# Nanobody edits against acetolactate synthase

The target was acetolactate synthase from Rhodobacterales, possibly a single domain of it.

Target sequence: MTISRFSLAFSVLAGAACAQGVTTPSGQEVTLFDVRVEDAGVVRFRFLAPAIDPAGQGLVFDDVAGDFGWLCETVALPALAQSGRPAQQVVISLSDREVAFGQAAPEATQFFEAYALDGSTCIWQAF

Starting nanobody, numbered sequentially along the chain: QVQLVESGGGLVQPGRSLRLSCAASGYISSSQAMAWYRQAPGKQRELVASINYNGKARYADSVKGRFTISRDNGKNTVYLQMNSLKPEDTAVYYCNVRLNEYWGQGTQVTVSS

Co-folded model of the target and the binder:
Amino acid sequence: MTISRFSLAFSVLAGAACAQGVTTPSGQEVTLFDVRVEDAGVVRFRFLAPAIDPAGQGLVFDDVAGDFGWLCETVALPALAQSGRPAQQVVISLSDREVAFGQAAPEATQFFEAYALDGSTCIWQAF
Amino acid sequence: QVQLVESGGGLVQPGRSLRLSCAASGYISSSQAMAWYRQAPGKQRELVASINYNGKARYADSVKGRFTISRDNGKNTVYLQMNSLKPEDTAVYYCNVRLNEYWGQGTQVTVSS
């Protein structure tokens, strides 16, 4: 019996499809690696963004500030519509490496922004 | 990831003031908005105030006019001045990068009636 990896291959195929990056307005390539449904209608979209690593390309928050809203409208809104999941707030997370949700990650660089939803538009929430 | 040390919490009477401090180190420095959150027993953690790199601040409605967030970029430190404290302000207060997923220990503020 070759490899019960068929069960894992089923998971790997789904992961491989999600491994494709998108190029944002800043020119960086990011990959959605996790989506978290939180309390109070919050949905968090967690992206891998290697370019913000200070030891590598070192993009800082101001370099990528325009990417958050773009990701909200281009990735998050379509995903919410397809799943039929209502959301009151979308949080966009950029991380230079995959980190476990809610765990300390002292080596990681992460940036975050939040949006209210207005139809097909993400409205930046400064607060 | 940033290492944050909150301080300045304590037990105070209603109507009094406290000033919380948050020293941020290392990799998060001045590029990202900083925030204060609080969590009362049995409640969800809530955003209290945030401040971006250029000093623009935002507040929860429940604290507007009473609390002031400020930032000293030269010391990589964020402050929360809490005036006119009420029993409903009793909570553990956390300093963090705004919207961060990791939470430290926080500092306890207790306002006794």

All structures and effects on binding described here were predicted computationally, not measured in a laboratory.

## R98M

R98M was a predicted setback against the starting design, which remained the template (the best design so far). Binder R98, in CDR3, had formed a salt bridge with target E113 and a hydrogen bond to the backbone of target Q125. Methionine could supply neither, which may explain why this mutant could not be placed reliably on the target.

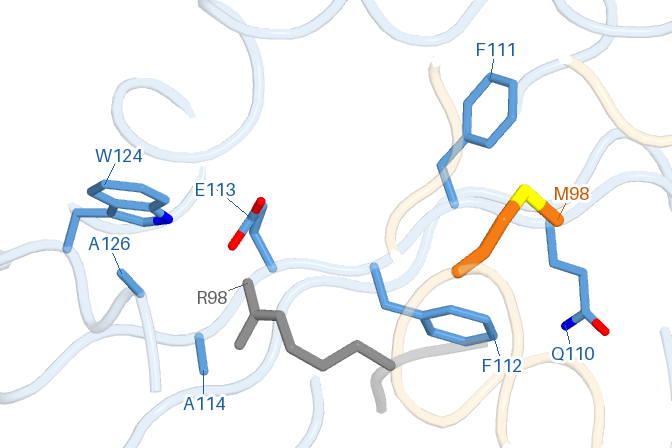
R98M overlaid on the template's pose near target F112, E113 and W124, with the old side chain gray, the new one orange and target residues blue. These views use one predicted model apiece and draw its polar contacts as dashes; a bond that most other predictions lack is treated as absent in the text.

## Q32F + R58L

With Q32F + R58L, the binder's modelled hold on the target was weaker. Binder Q32 in CDR1 had rested against target F61 and F111, and binder R58 in CDR2 against target F127. Greasier side chains might seem suited to such aromatic partners, but no dependable pose emerged, and neither edit could be blamed alone.

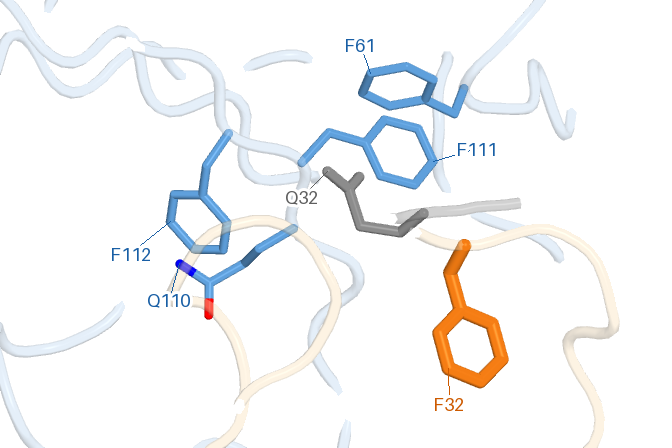
Q32F overlaid on the template's pose beside target F61 and F111.

## S31T

Edited by S31T, the binder was expected to bind less strongly. Binder S31 in CDR1 had touched target F61. Threonine kept the hydroxyl and added only a methyl group, yet the pose became uncertain, a result the contacts did not explain.

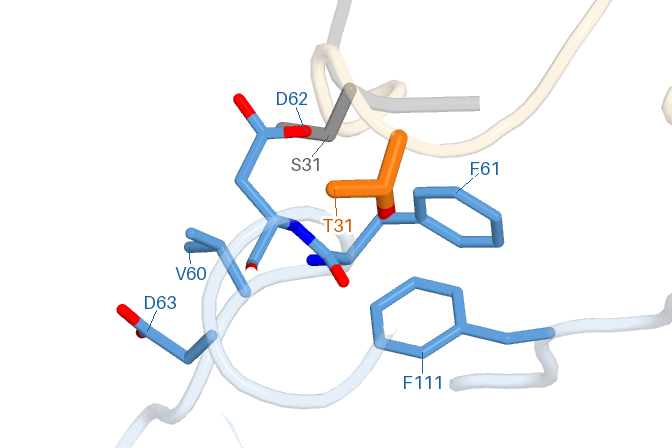
S31T overlaid on the template's pose near target F61 and D62.

## N100V

N100V lowered predicted binding relative to the template. Binder N100 in CDR3 had lain against target F112. Valine offered that ring a nonpolar partner, but no convincing complex formed, perhaps because a branched side chain fitted the loop less well.

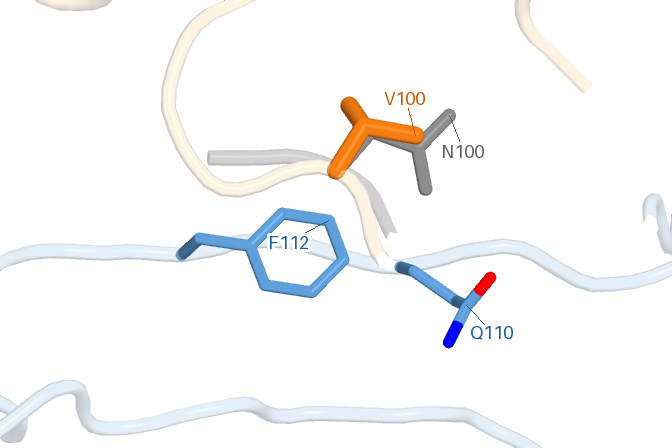
N100V beside target Q110 and F112.

## Y27H + L99I

Y27H + L99I came out as a computed step backward. Binder Y27 in CDR1 had no consistent target contact, whereas binder L99 in CDR3 had packed against target V91, F112, E113 and A114 and hydrogen-bonded through its backbone to target R44. Isoleucine's branching next to the backbone may have disturbed that fit, but the pose was unreliable and the histidine's share unknown.

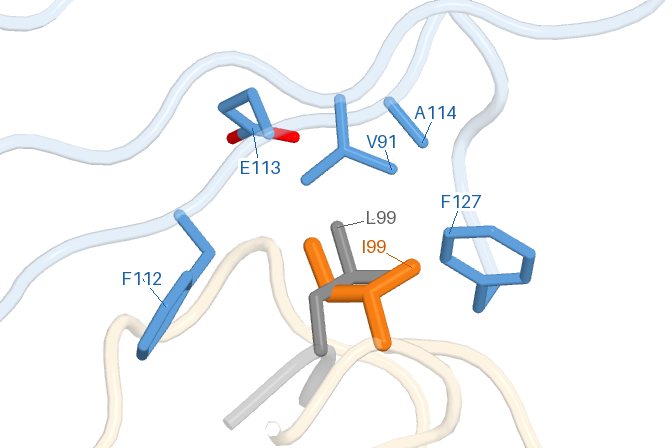
L99I near target V91, F112, E113 and A114.

## L99V + E101Q

The L99V + E101Q mutant had a looser predicted grip. Binder E101 in CDR3 had formed salt bridges with target R44 and R46 while lying against target F101 and F112. Glutamine removed that charge, and valine shortened the binder's reach toward target V91 and A114. Either loss could have left the binding mode unresolved.

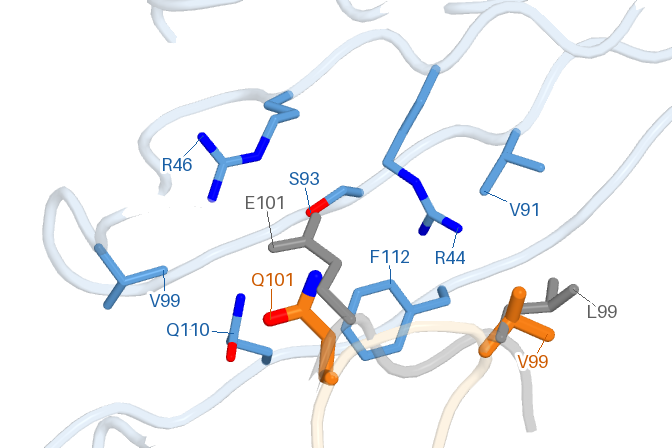
L99V + E101Q overlaid on the template's pose near target R44, R46, V91 and F112.

## L99D + N100Y

Carrying L99D + N100Y, the binder was predicted to bind less tightly. Aspartate brought a charge to a largely nonpolar patch near target V91 and F112, while tyrosine added bulk where binder N100 had met the same phenylalanine. No trustworthy pose remained to separate their effects.

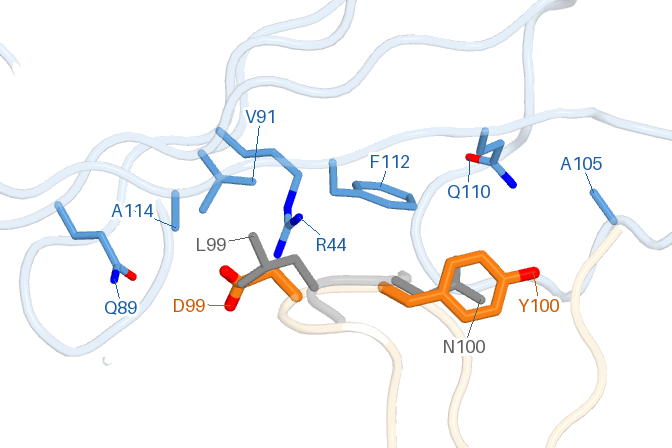
L99D + N100Y near target V91, Q110, F112 and A114.

## S31A + Y102M

Modelled binding deteriorated with S31A + Y102M. The binder lost a hydroxyl beside target F61, along with the CDR3 ring that had leaned on target Q103 and A104. The mutant had no well-defined placement, and either edit could have been responsible.

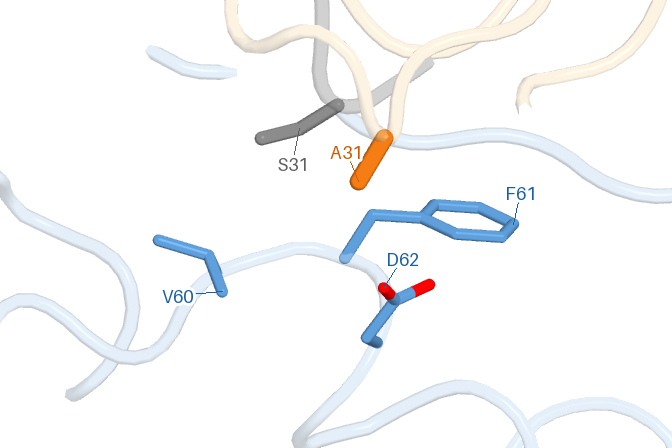
S31A overlaid on the template's pose beside target V60, F61 and D62.

## R98H + L99G

The prediction for R98H + L99G was unfavorable. Histidine, shorter and mostly neutral, was unlikely to reproduce arginine's salt bridge to target E113. Glycine removed the side chain that had covered target V91, F112 and A114. That lost packing was one plausible cause of the uncertain pose, though it was not tested alone.

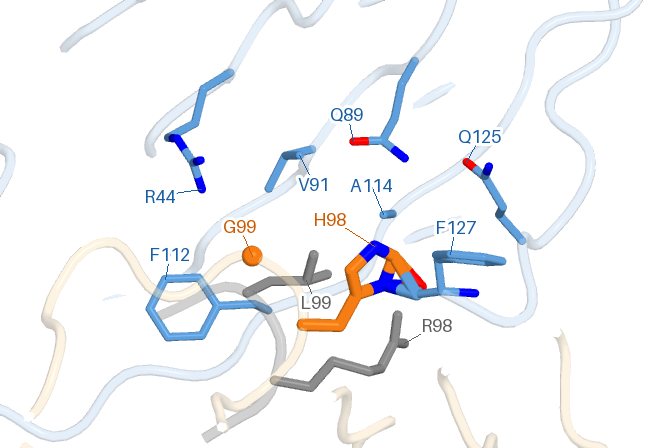
R98H + L99G near target V91, F112, A114 and Q125.

## Y102E

In the Y102E mutant, the computed hold on the target slackened. Binder Y102 had offered a broad ring to target loop residues Q103 and A104. Glutamate substituted a charge with no evident partner there, which probably contributed to the lack of a settled pose.

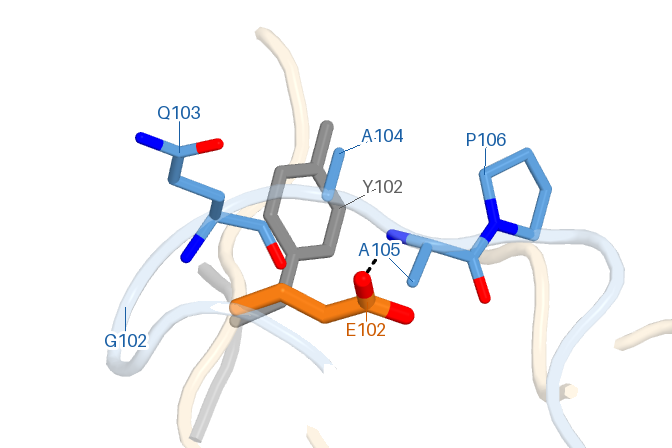
Y102E beside the target loop from G102 to P106.

## E101A

With E101A, the binder was expected to attach less strongly, and the starting design was still the template. Alanine could neither pair with target R44 and R46 nor reach as far toward target F101 and F112. The mutant lacked a reliable pose, suggesting that the glutamate's charge, packing or both helped anchor CDR3.

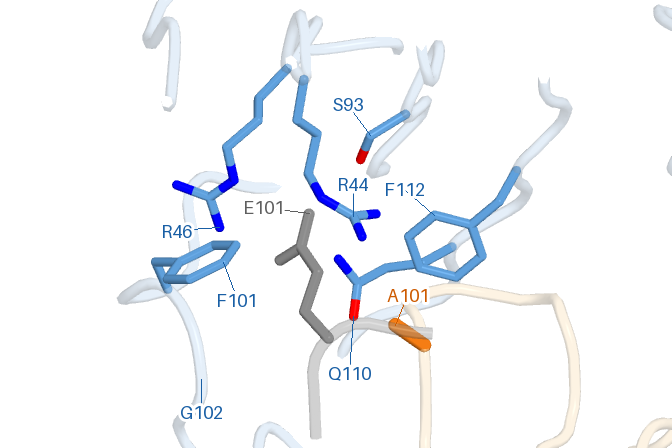
E101A overlaid on the template's pose near target R44, R46, F101 and F112.

## L99Y

L99Y greatly improved predicted binding and became the template. Binder Y99 kept leucine's backbone hydrogen bond to target R44 and its packing on target V91, F112, E113 and A114, and added a hydrogen bond to the backbone of target F127. A long ring with a polar tip apparently suited this site.

The gain came despite losses elsewhere. Binder Q32 left target F111, and binder R98 gave up target E113 and Q125, contacting target F127 instead.

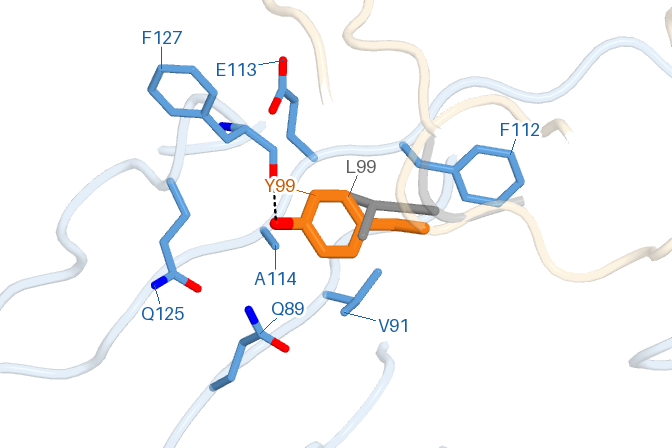
L99Y among target V91, F112, E113, A114 and F127.

## Q32G + Y99E

Q32G + Y99E was a major predicted setback against the new template. Glycine removed the binder side chain touching target F61. Glutamate replaced the binder's ring with a negative charge near target E113, where repulsion and lost packing were both plausible. No credible pose was found, and the edits could not be judged separately.

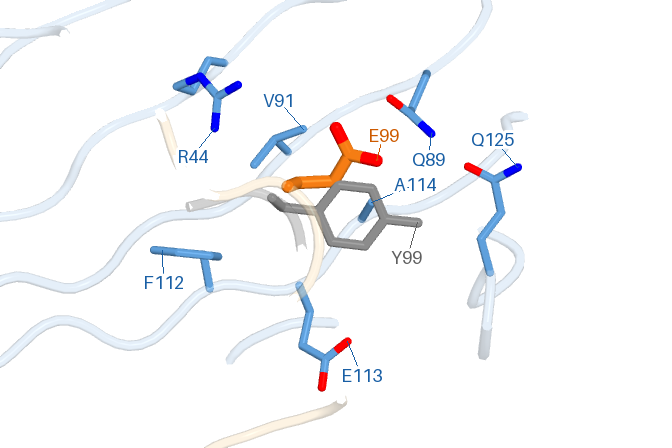
Y99E near target V91, F112, E113 and A114.

## R58L + R98L

The modelled hold of the R58L + R98L mutant was much weaker. Both leucines still touched target F127, as the binder's arginines had, but the hydrogen bonds from binder residues 98 and 99 to its backbone disappeared. Nonpolar contact alone seemed a poor substitute in this pose, although neither edit was isolated.

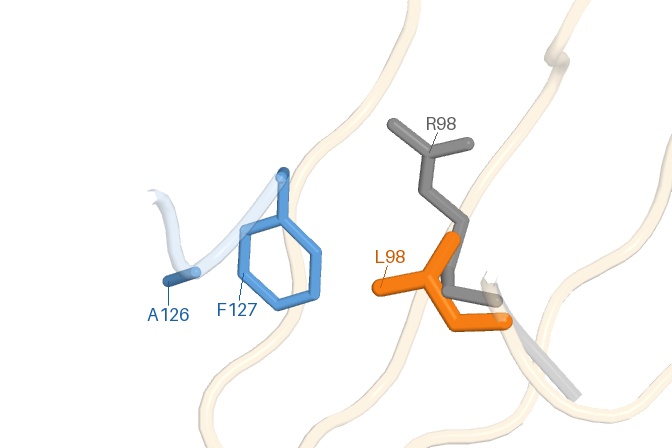
R98L beside target A126 and F127.

## A33N

After A33N, the binder was predicted to bind less well. Binder A33 in CDR1 had sat against the target's F127. Asparagine exchanged that contact for a hydrogen bond to the backbone of target A126, and binder Q3 gained contact with target P106. These additions apparently did not repay the loss of a small nonpolar group against the ring.

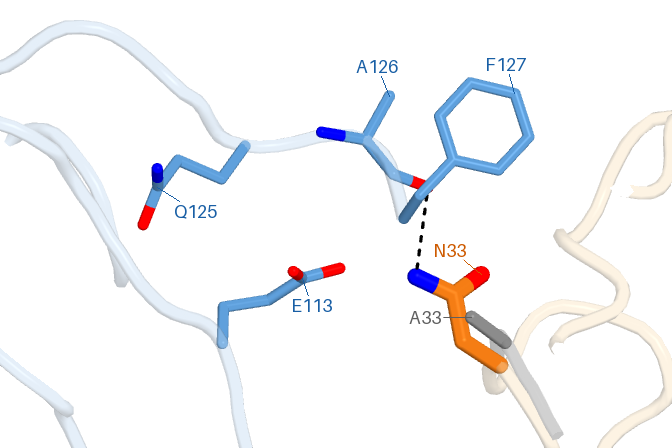
A33N near target Q125, A126 and F127.

## R98W + E101D

R98W + E101D sharply reduced computed binding. Tryptophan put a bulky ring where binder R98 had packed and hydrogen-bonded with target F127. Aspartate kept the charge of binder E101 but shortened a side chain that, in this template, reached target R44, R46, S93 and Q110. Crowding or lost reach could each account for the ill-defined pose.

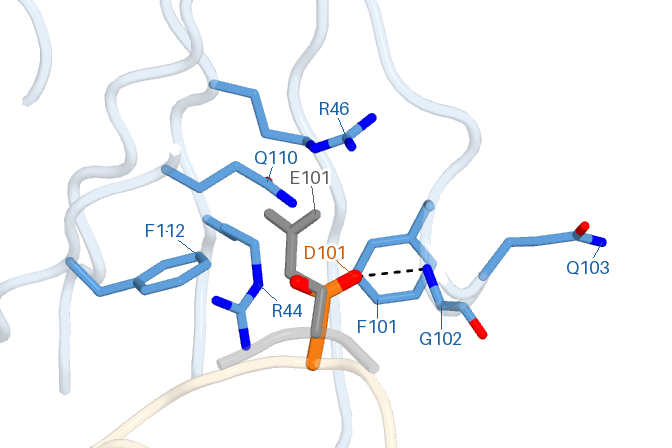
E101D near target R44, R46, Q110 and F112.

## Q32V

Q32V amounted to a large predicted loss, leaving the L99Y template in place. Binder V32 still touched target F61, as glutamine had, and binder Y99 even gained packing against target F127. The contacts offered no explanation for so steep a drop.

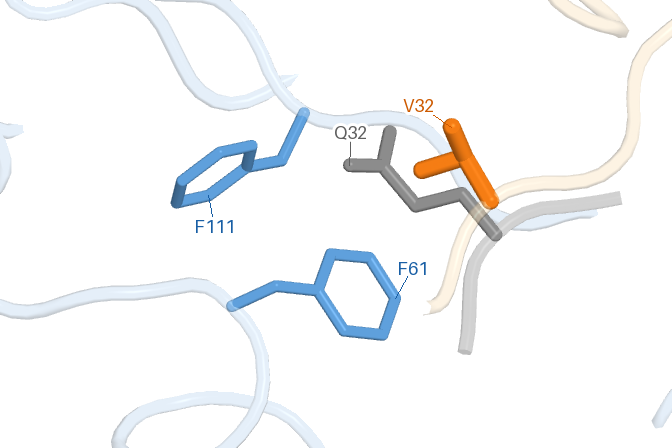
Q32V beside target F61 and F111.

## Y27R + R98G

In the Y27R + R98G mutant, the predicted hold was much stronger, and both edits were carried forward. The binder shifted on the target. Where binder Y27 had made no lasting contact, R27 formed salt bridges with target D53 and D96, packed against target P54, E107, A108 and T109, and hydrogen-bonded to the E107 backbone. These acidic partners presumably outweighed the nearby positive charge of target R97.

Binder G98 lost arginine's contacts with target F127 but made a backbone hydrogen bond to target R44. Binder Q3 engaged target A104 and A105, while binder S31 left target F61 and D62, and binder Q1 lost its backbone hydrogen bond to target P106. Glycine may have allowed the shift and arginine secured it, but neither edit was tried alone.

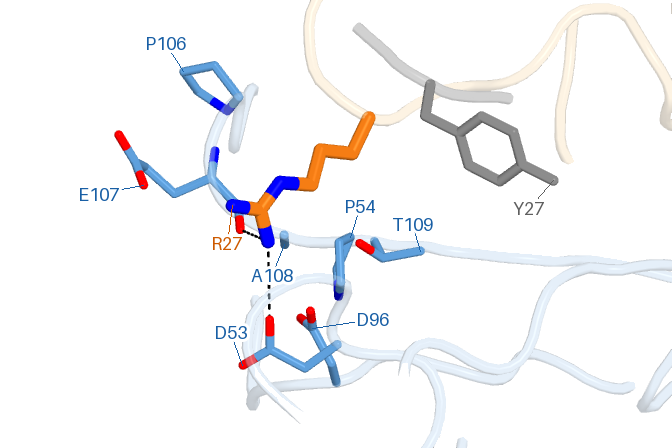
Y27R near target D53, P54, D96 and E107, with the previous binder overlaid on the new pose.

## The final design

The best design carried Y27R + R98G + L99Y. Its interface was modelled with confidence, and its predicted binding was far better than that of the start.

Final sequence: QVQLVESGGGLVQPGRSLRLSCAASGRISSSQAMAWYRQAPGKQRELVASINYNGKARYADSVKGRFTISRDNGKNTVYLQMNSLKPEDTAVYYCNVGYNEYWGQGTQVTVSS

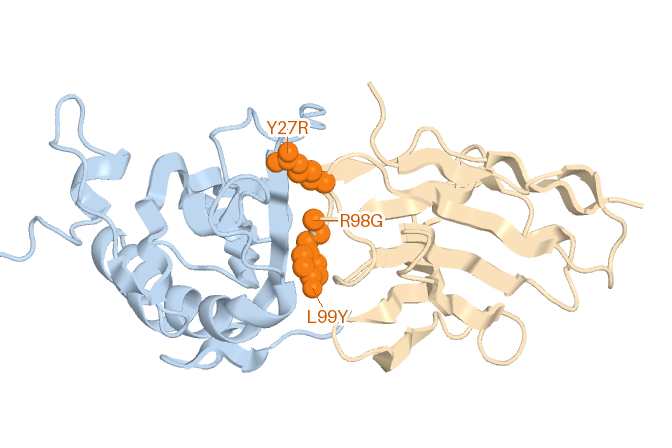
The final complex, with the target pale blue, the binder pale orange and the side chains changed from the start as orange spheres.

## What the predictions favored

The clearest preference was for tyrosine at binder position 99, the only edit shown to help by itself. In the final pose it covered target V91, F112, A114 and F127 and hydrogen-bonded to target E113 and, through its backbone, R44. Nearby, the predictions favored glutamate at binder 101, facing target R44 and R46, and tyrosine at 102, against target G102, Q103, Q110 and F112. Arginine at binder 27, reaching target D53 and D96, was favored together with glycine at 98.

Other binder residues completed the modelled interface. Q32 touched target F61 and hydrogen-bonded to the backbone of target Q110 and F112, while the small A33, A35 and S50 met target F127, whose backbone bonded to binder R58. The binder's Y53 lay against target F61, D62 and A65, and its N52 and N54 against target W124, though these CDR2 residues were never varied.

The predictions argued against removing the glutamate at binder 101, making 102 acidic, or introducing valine at 32 or 100, asparagine at 33, threonine at 31 or methionine at 98. Small, branched or acidic replacements at 99 also fared poorly, though always alongside another edit. Overall, the models favored aromatic packing supported by hydrogen bonds and well-matched charges, and did not reward greasier side chains as such.